The target is an archaeal transcription regulator AsnC/Lrp ligand binding domain-containing protein.

Target sequence: MEKAYILIGCELGAEGEIVEKIKHMDRVKDARVVYGDYDIVVEAEASTDVQLDNLITKKIRKMEKVRSTMTLGVVS

Starting antibody Fv, with heavy (HC) and light (LC) chains each numbered sequentially: VH: QVQLVQSGAEVKKPGASVKVSCKASGYTSDVNIIHWVRQAPGQGLEWMGRILLRLGLIKYAPRLQDRVTMTRDTSTSTVYMELSSLRSEDTAVYYCARDDRHPLAYWGQGTTVTVSS VL: DVVMTQSPLSLPVTLGQPASISCKSSQSLRLSEGNTYLNWFQQRPGQSPRRLIYEVSNRDSGVPDRFSGSGSGTDFTLKISRVEAEDVGVYYCMQSLHNPKTFGQGTRLEIK

A model of the two together, with the target as the first chain:
């Protein structure tokens, strides 16, 4: 099991739209609009490294109106 | 077509460090996950850790986490594994291996590290 | 750590005869979606390991169809239907679900 948090910067006003799409993706445990330098935080958990990498690099990063991401690995 | 070429054999004294390189070439895969696995003489395989190259996320085997460091040089398509505070039991062949959609699909040729006083 | 236990550790086989290698995991390698994260590797003398099988039963490209994998949950088997001289080497099972990733002890296959 591989776990990460993804911080997302997006176009102004797109936060709700992005969260709704991400919440329904496989491997996503939670997604919330947040206050600060990033707009959205995503909690992800996958069975394999490949699944986690693909969720982030092929799905989340490829979404329209997503401008930036920062991925935080979970130690424990 | 994927090739992983590792640096040459090393002889080290106890207490020193070793840094092994693994250069990837000849690939078009969109999966960039590199593992390090070692094999002591006459023994089985021990997973040491892996790096997710696109994300920069590293996971170490808990038994080695205090002594192993993995890094990447994106300009040369090279991954490094550094093992510090070497002991005689660290004598082994060190392999890098790369995933396709599944783990450990392609293996480097191995790098022999000998730790002796 | 998940312990992977192989049996037998030494397997002498007559050419052309079948061989069977058991691998048991101390924890389930199956998730509720049905995927099972058990892999098999072959290491010929003096060579790097080579993946033979991923997810219990899927042969890699270039692996002869005399190799087959089966099992579920914690109990797995690699079979070679007719052993050839090129099959000499050490065979490892490996689980890729739990961290750290762990290998079995290896099964040395020899021609007798």
């Amino acid at each position: 099991m591989e776990k990460a948090y993804i911080l997302i910067g997006c176009e102004l006003g797109a936060e709700g739209e992005i969260v709704e799409k991400i919440k329904h993706m496989d491997r996503v445990k939670d997604a919330r609009v947040v206050y600060g330098d990033y707009d959205i935080v995503v909690e992800a958990e996958a069975s394999t490294d490949v699944q986690l990498d693909n969720l982030i690099t092929k799905k989340i990063r490829k979404m329209e109106k997503v401008r930036s991401t920062m991925t935080l690995g979970v130690v424990s | 077509q994927v090739q992983l070429v590792q640096s040459g054999a090393e002889v080290k004294k106890p207490g020193a460090s070793v840094k092994v390189s693994c250069k990837a070439s000849g690939y078009t895969s969109d999966v960039n996950i590199i593992h390090w696995v070692r094999q002591a003489p006459g023994q089985g395989l021990e997973w040491m850790g892996r790096i997710l190259l696109r994300l920069g996320l590293i996971k170490y085997a808990p038994r080695l986490q205090d002594r192993v460091t993995m890094t990447r040089d994106t300009s040369t398509s090279t991954v490094y594994m550094e093992l510090s505070s070497l002991r005689s039991e660290d004598t082994a062949v060190y392999y890098c291996a790369r995933d396709d959609r599944h783990p450990l699909a392609y293996w480097g040729q191995g790098t022999t590290v000998t730790v002796s006083s | 750590d998940v312990v992977m236990t192989q049996s037998p550790l030494s397997l002498p086989v007559t050419l052309g005869q079948p061989a069977s290698i058991s691998c048991k995991s101390s924890q389930s390698l199956r998730l509720s979606e049905g995927n099972t994260y058990l892999n098999w590797f072959q290491q010929r003398p003096g060579q790097s390991p080579r993946r033979l099988i991923y997810e219990v039963s899927n042969r890699d490209s270039g692996v002869p169809d005399r190799f087959s994998g089966s099992g579920s949950g914690t109990d797995f088997t690699l079979k070679i239907s007719r052993v050839e001289a090129e099959d000499v080497g050490v065979y490892y099972c490996m689980q890729s679900l739990h961290n750290p990733k762990t290998f079995g002890q290896g099964t040395r296959l020899e021609i007798k």

Nothing here has been measured in the lab: all structures and effects on binding are a model's predictions.

## Design 1

What happens with HC Asp30→Lys in CDR-H1, plus HC Arg50→Lys and Arg54→Gln in CDR-H2?

Prediction: This is expected to be a much weaker binder than the start, which remains the current lead. All three original residues form salt bridges: HC Asp30 with target Lys58, HC Arg50 with target Glu2 and Asp49, and HC Arg54 with target Asp53. The variant cannot be placed reliably, perhaps because that charge matching is disrupted.

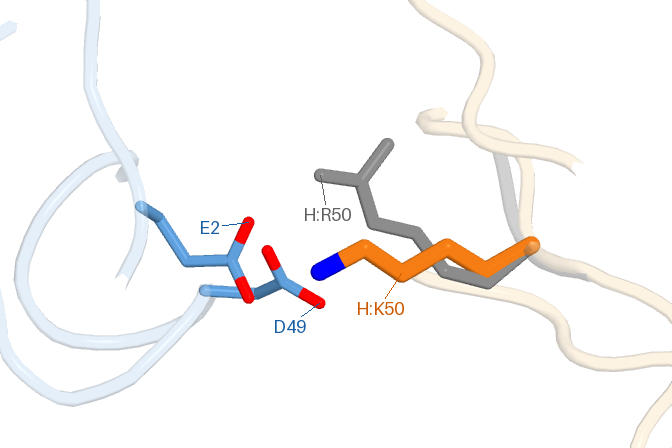
HC Arg50→Lys overlaid on the earlier pose, with the old side chain gray, the new one orange, and target Glu2 and Asp49 blue. Throughout, dashed lines are the polar contacts of just the one model drawn; the text counts only contacts that most of the models share.

## Design 2

How do HC Val31→Tyr, HC Leu55→Arg and LC Asn99→Lys fare?

Prediction: A far weaker binder is expected. HC Val31 has no steady partner, but HC Leu55 rests against target Ile56 and Thr57, and LC Asn99 in CDR-L3 hydrogen-bonds to target Glu2. Longer, charged replacements may fit poorly, though there is no dependable pose to check.

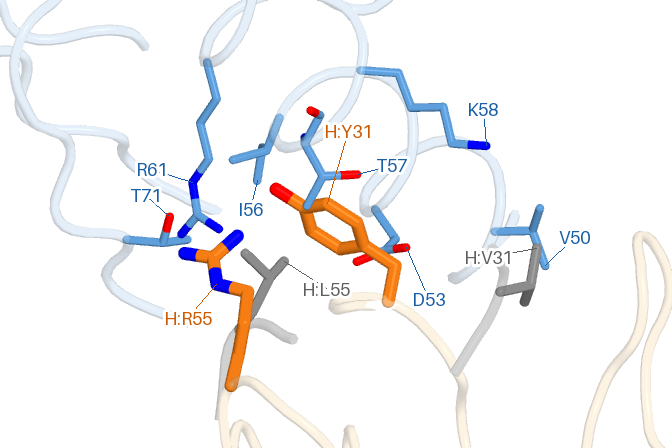
HC Val31→Tyr and Leu55→Arg on the earlier pose, with target Val50, Ile56 and Thr57.

## Design 3

What about LC Thr36→Ser in CDR-L1 with LC Asn99→Asp?

Prediction: The pair is expected to make a much weaker binder. LC Thr36 makes no lasting contact, while LC Asp99 would put a negative charge beside target Glu2 in place of a hydrogen-bond donor. Repulsion is plausible, but the new geometry is uncertain.

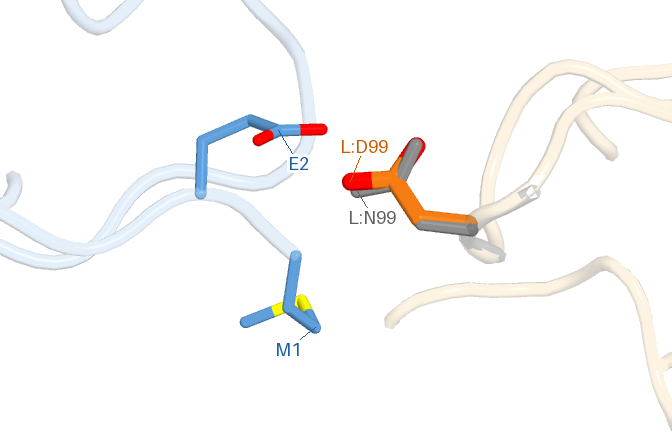
LC Asn99→Asp on the earlier pose, with target Met1 and Glu2.

## Design 4

What does HC Leu52→Met in CDR-H2 do alone?

Prediction: This design is expected to be a stronger binder and becomes the current lead. Leucine touches target Asp49, whereas the longer, flexible methionine also reaches target Asp53. That wider packing seems to outweigh a lost salt bridge from HC Lys59 to target Glu2 and a closer approach of like charges, HC Asp99 and target Asp49.

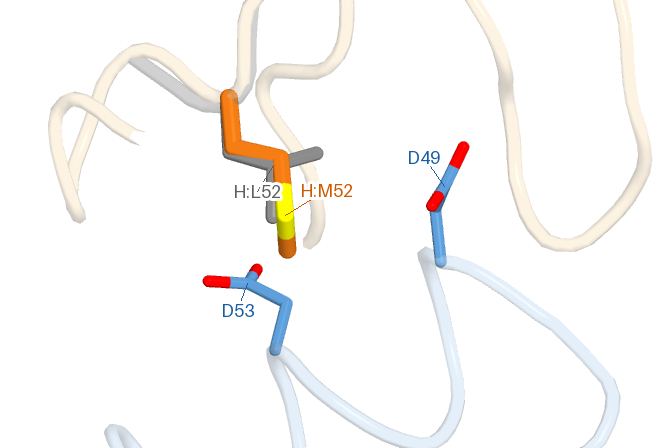
HC Leu52→Met with target Asp49 and Asp53.

## Design 5

Where do HC Arg54→Ser and Leu57→Ile take CDR-H2?

Prediction: Expected binding is about the same, so neither swap is kept. HC Ser54 gives up the salt bridge to target Asp53, while HC Ile57 preserves packing against target Thr71 and Gly73. New contacts, including a hydrogen bond from HC Lys59 to the target Val75 backbone, may compensate.

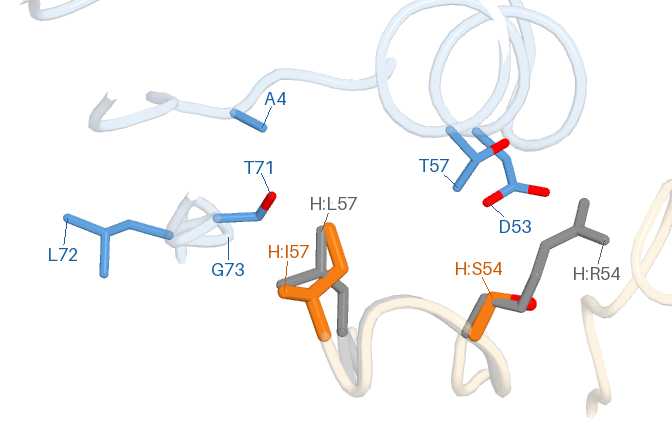
HC Arg54→Ser and Leu57→Ile with target Asp53, Thr57, Thr71 and Gly73.

## Design 6

What if HC Leu57→Ile comes with HC Arg101→Asp in CDR-H3?

Prediction: A stronger binder is expected, and both swaps carry forward. HC position 57 keeps its partners, and HC position 101 only grazes target Val50 either way. HC Met52 gains packing against target Leu52, which may help, but the swapped residues' own contacts do not explain the gain.

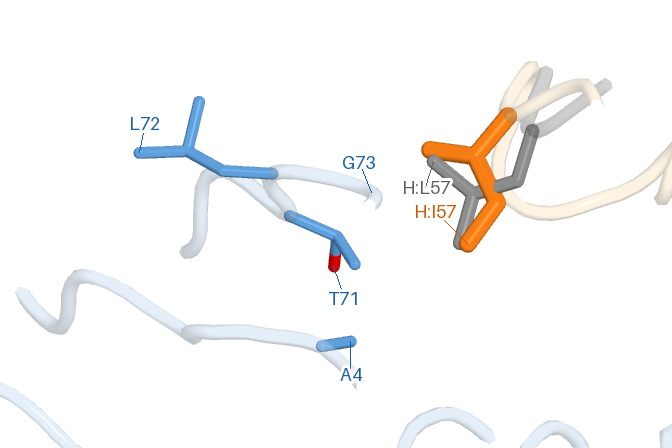
HC Leu57→Ile with target Ala4, Thr71 and Gly73.

## Design 7

How does CDR-L3 respond to LC Asn99→Asp and Lys101→Gln?

Prediction: The result is expected to be a far weaker binder. In the current lead, LC Asn99 hydrogen-bonds to target Glu2 and the Met1 backbone, and LC Lys101 forms a salt bridge with that glutamate. No convincing pose emerges, probably because adding an acid and removing a base suits this acidic spot poorly.

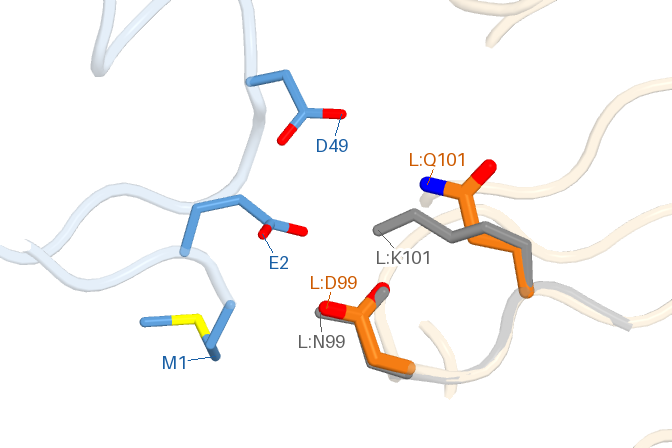
LC Asn99→Asp and Lys101→Gln on the earlier pose, with target Met1, Glu2 and Asp49.

## Design 8

What follows from HC Leu55→Val, HC Ile57→Leu and, in CDR-L1, LC Arg30→Gln?

Prediction: Together they are expected to give a stronger binder, now the current lead. The smaller HC Val55 still meets target Ile56 but leaves Thr57, HC Leu57 packs as isoleucine does, and LC position 30 still lacks a steady contact. HC Arg54 gains a backbone hydrogen bond with target Arg61, a possible benefit that cannot be assigned to one swap.

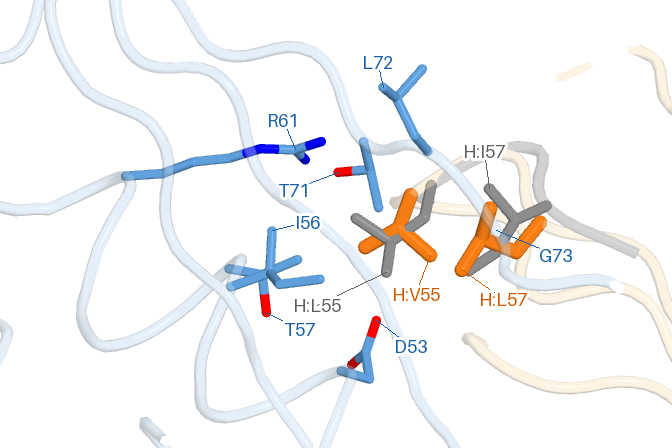
HC Leu55→Val and Ile57→Leu with target Ile56, Thr57, Arg61 and Thr71.

## Design 9

What comes of LC Tyr37→Asp in CDR-L1 and LC Ser96→Gln in CDR-L3?

Prediction: Expected to be a stronger binder, this becomes the current lead. LC Asp37 keeps tyrosine's contact with target Thr48 but not Ser47, and the longer LC Gln96 lies against target Thr48 where serine only brushes Ser47. Salt bridges return from HC Arg54 to target Asp53 and from HC Lys59 to target Glu2, suggesting better overall seating.

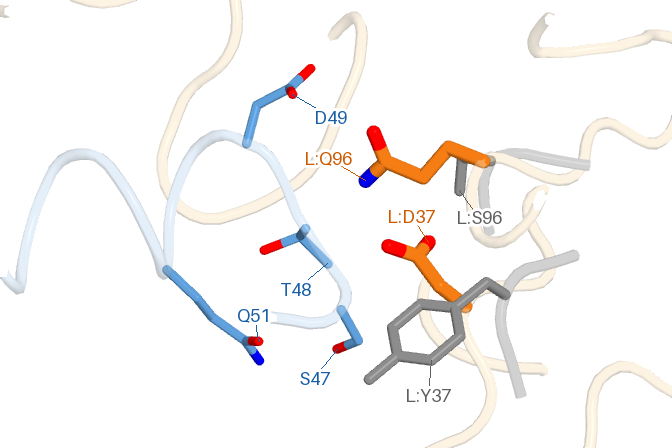
LC Tyr37→Asp and Ser96→Gln with target Ser47 and Thr48.

## Design 10

How about HC Arg54→Asp with LC Gln96→Ser?

Prediction: A comparable binder is expected, and the current lead stays. HC Asp54 faces target Asp53 with a like charge instead of a salt bridge, and LC Ser96 loses target Thr48. The retained backbone bond to target Arg61 and a new salt bridge from LC Glu33 to target Arg27 may cushion these losses.

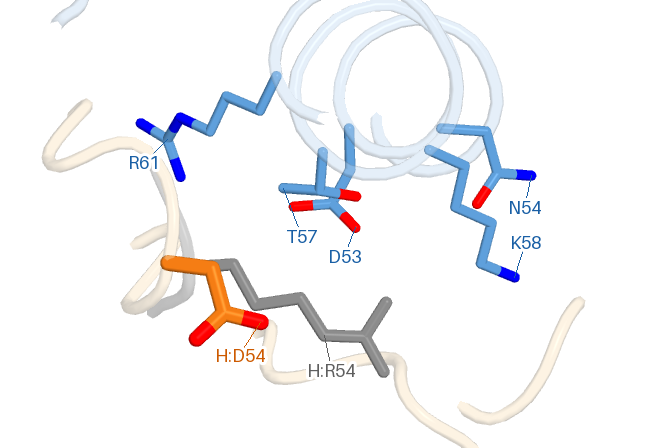
HC Arg54→Asp with target Asp53, Lys58 and Arg61.

## Design 11

What do HC Leu57→Ile and, in CDR-H3, HC Asp99→Arg bring?

Prediction: This is expected to be a much weaker binder. HC Ile57 keeps the same partners, and HC Arg99 turns a like-charge approach to target Asp49 into a salt bridge. However, HC Arg50 loses its packing there, and HC Arg54 and Lys59 lose their salt bridges. The bulky arginine may unsettle more than it adds.

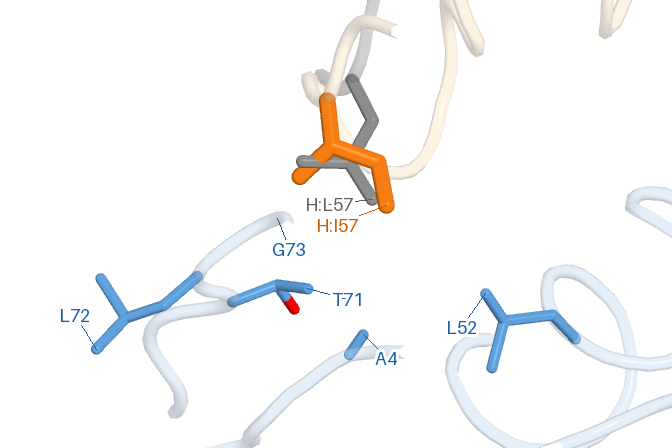
HC Leu57→Ile with target Leu52, Thr71 and Gly73.

## Design 12

What is the effect of LC Leu31→Asp in CDR-L1?

Prediction: Little change in binding is expected, and the swap is not kept. Aspartate lies against target Ser47 as leucine does and adds a hydrogen bond to it. The cost of drawing a charge out of water may cancel that gain.

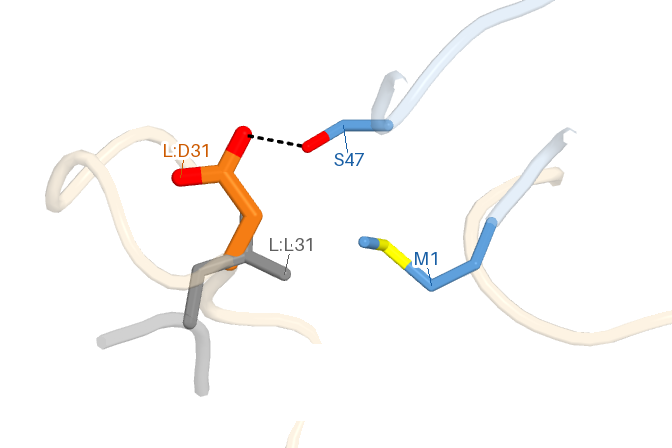
LC Leu31→Asp with target Met1 and Ser47.

## Design 13

How do HC Ile33→Asp in CDR-H1 and HC Lys59→Glu in CDR-H2 play out?

Prediction: They are expected to yield a far weaker binder. HC Ile33 sits against target Asp49 and Val50, and HC Lys59 pairs with target Glu2. Both swaps would set acid beside acid, a likely reason that no reliable complex is modelled.

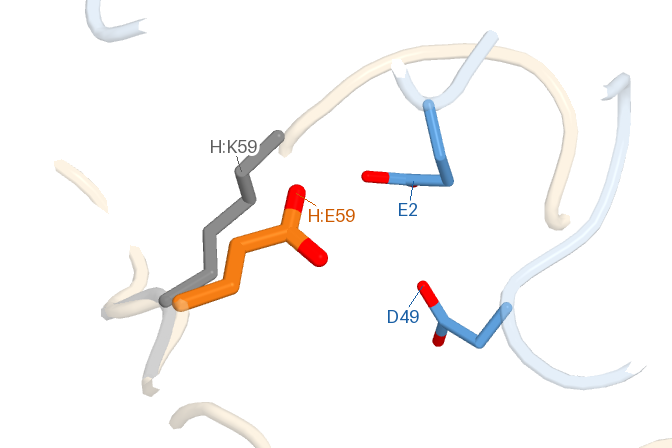
HC Lys59→Glu on the earlier pose, with target Glu2 and Asp49.

## Design 14

And HC Ile33→Thr with HC Asp99→Glu?

Prediction: Again, a much weaker binder is expected. Both original residues touch target Val50. Threonine offers less nonpolar surface, and glutamate could bring its charge nearer target Asp49, although the pose is too uncertain to confirm either idea.

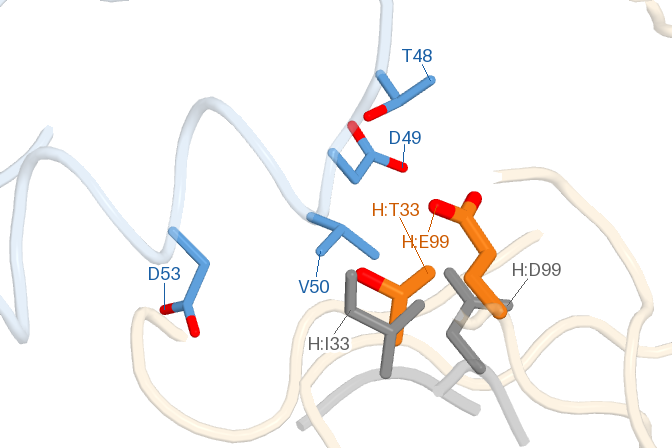
HC Ile33→Thr and Asp99→Glu with target Asp49 and Val50.

## Design 15

What results from HC Asn32→Ile, HC Leu57→Tyr and LC Leu97→Asp?

Prediction: The combination is expected to be a far weaker binder. HC Tyr57 adds packing against target Ala4 and Leu52 and a hydrogen bond to the target Lys3 backbone. Yet LC Asp97 in CDR-L3 keeps only its backbone bond to target Met1, shedding packing against target Met1 and Ser47. HC position 32 loses its faint contacts and HC Arg54 its salt bridge, so the losses apparently dominate.

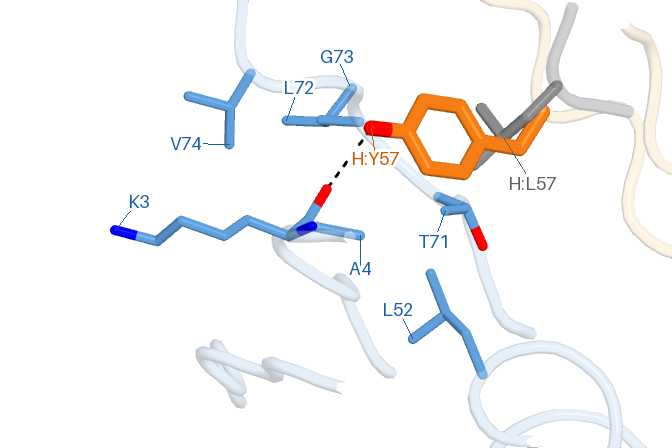
HC Leu57→Tyr with target Lys3, Ala4, Leu52 and Thr71.

## Design 16

What if HC Met52→Tyr, HC Asp101→Phe and LC Asn99→Leu are combined?

Prediction: The expectation is a much weaker binder, with no trustworthy pose. A rigid ring may not fit where HC Met52 nestles against target Asp49, Leu52 and Asp53, and leucine cannot replace LC Asn99's hydrogen bond to target Glu2. HC Asp101 has little contact to lose.

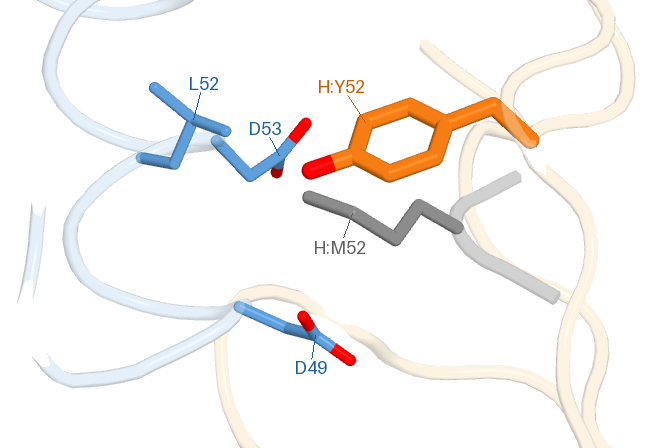
HC Met52→Tyr on the earlier pose, with target Asp49, Leu52 and Asp53.

## Design 17

How do HC Met52→Asn and Arg54→His compare with the current lead?

Prediction: This variant is expected to be a far weaker binder. Its placement is unresolved, but short, polar asparagine probably forfeits methionine's packing. Histidine would likely lose the salt bridge to target Asp53, though designs 5 and 10 tolerate that loss.

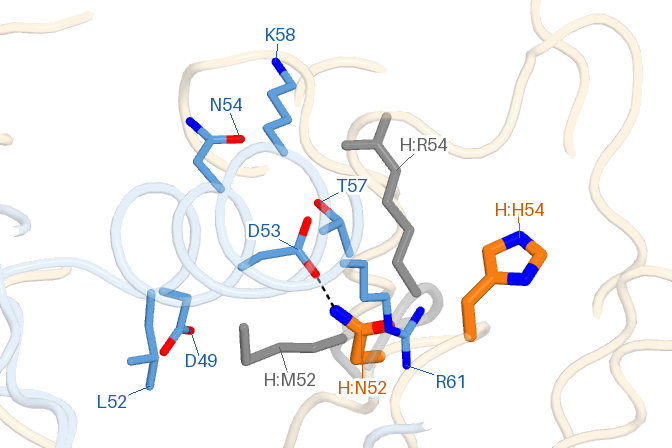
HC Met52→Asn and Arg54→His on the earlier pose, with target Asp49, Leu52 and Asp53.

## Design 18

What does HC Asp101→Leu do by itself?

Prediction: A weaker binder is expected. Either side chain only skims target Val50. HC Arg54 loses its salt bridge, but since that seems dispensable elsewhere, the contacts leave this drop largely unexplained.

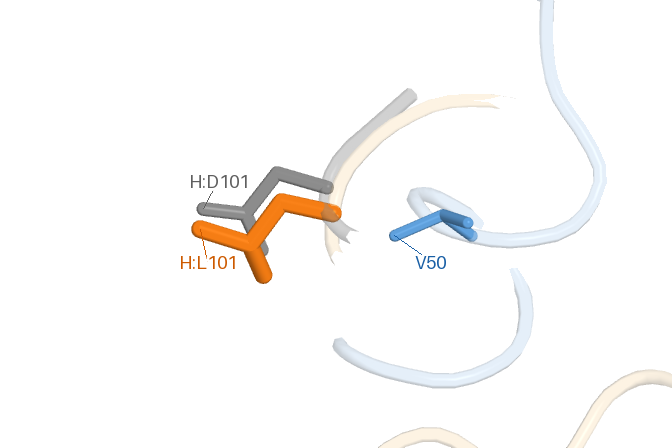
HC Asp101→Leu with target Val50.

## What this target wants

Design 9 is the best overall, with a confidently modelled interface, and is expected to be a much stronger binder than the start. It carries HC Leu52→Met, Leu55→Val and Arg101→Asp, with LC Arg30→Gln, Tyr37→Asp and Ser96→Gln.

Its sequence: VH: QVQLVQSGAEVKKPGASVKVSCKASGYTSDVNIIHWVRQAPGQGLEWMGRIMLRVGLIKYAPRLQDRVTMTRDTSTSTVYMELSSLRSEDTAVYYCARDDDHPLAYWGQGTTVTVSS VL: DVVMTQSPLSLPVTLGQPASISCKSSQSLQLSEGNTDLNWFQQRPGQSPRRLIYEVSNRDSGVPDRFSGSGSGTDFTLKISRVEAEDVGVYYCMQQLHNPKTFGQGTRLEIK

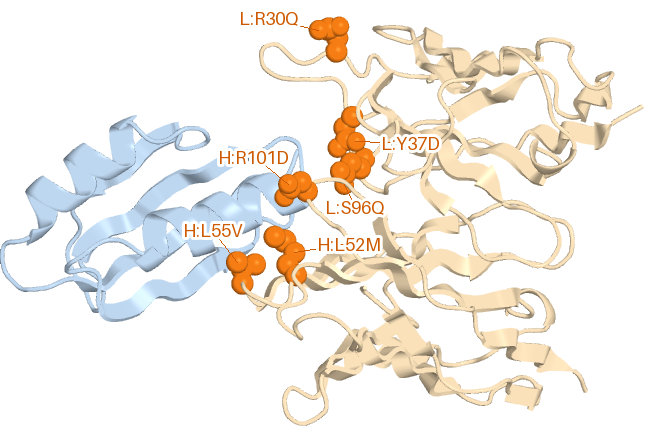
The final complex, target pale blue and binder pale orange, with side chains that differ from the start as orange spheres.

The predictions favor positive charges and hydrogen-bond donors around target Glu2 and Asp49, supplied by HC Arg50, HC Lys59, LC Asn99 and LC Lys101. Along the target helix they favor nonpolar side chains: HC Ile33, Val55 and the flexible Met52, the only gain traced to a single swap. HC Leu57 covers the target strand, LC Leu97 meets target Met1, and LC Asp37 and Gln96 meet target Thr48. HC position 54 and LC position 31 appear more tolerant, while HC position 101 prefers aspartate to leucine.

Mostly from combined swaps, the predictions argue against new acids near target Glu2 or Asp49, polar replacements for HC Ile33 or LC Leu97, aromatic or short polar residues at HC position 52, and longer side chains at HC position 99.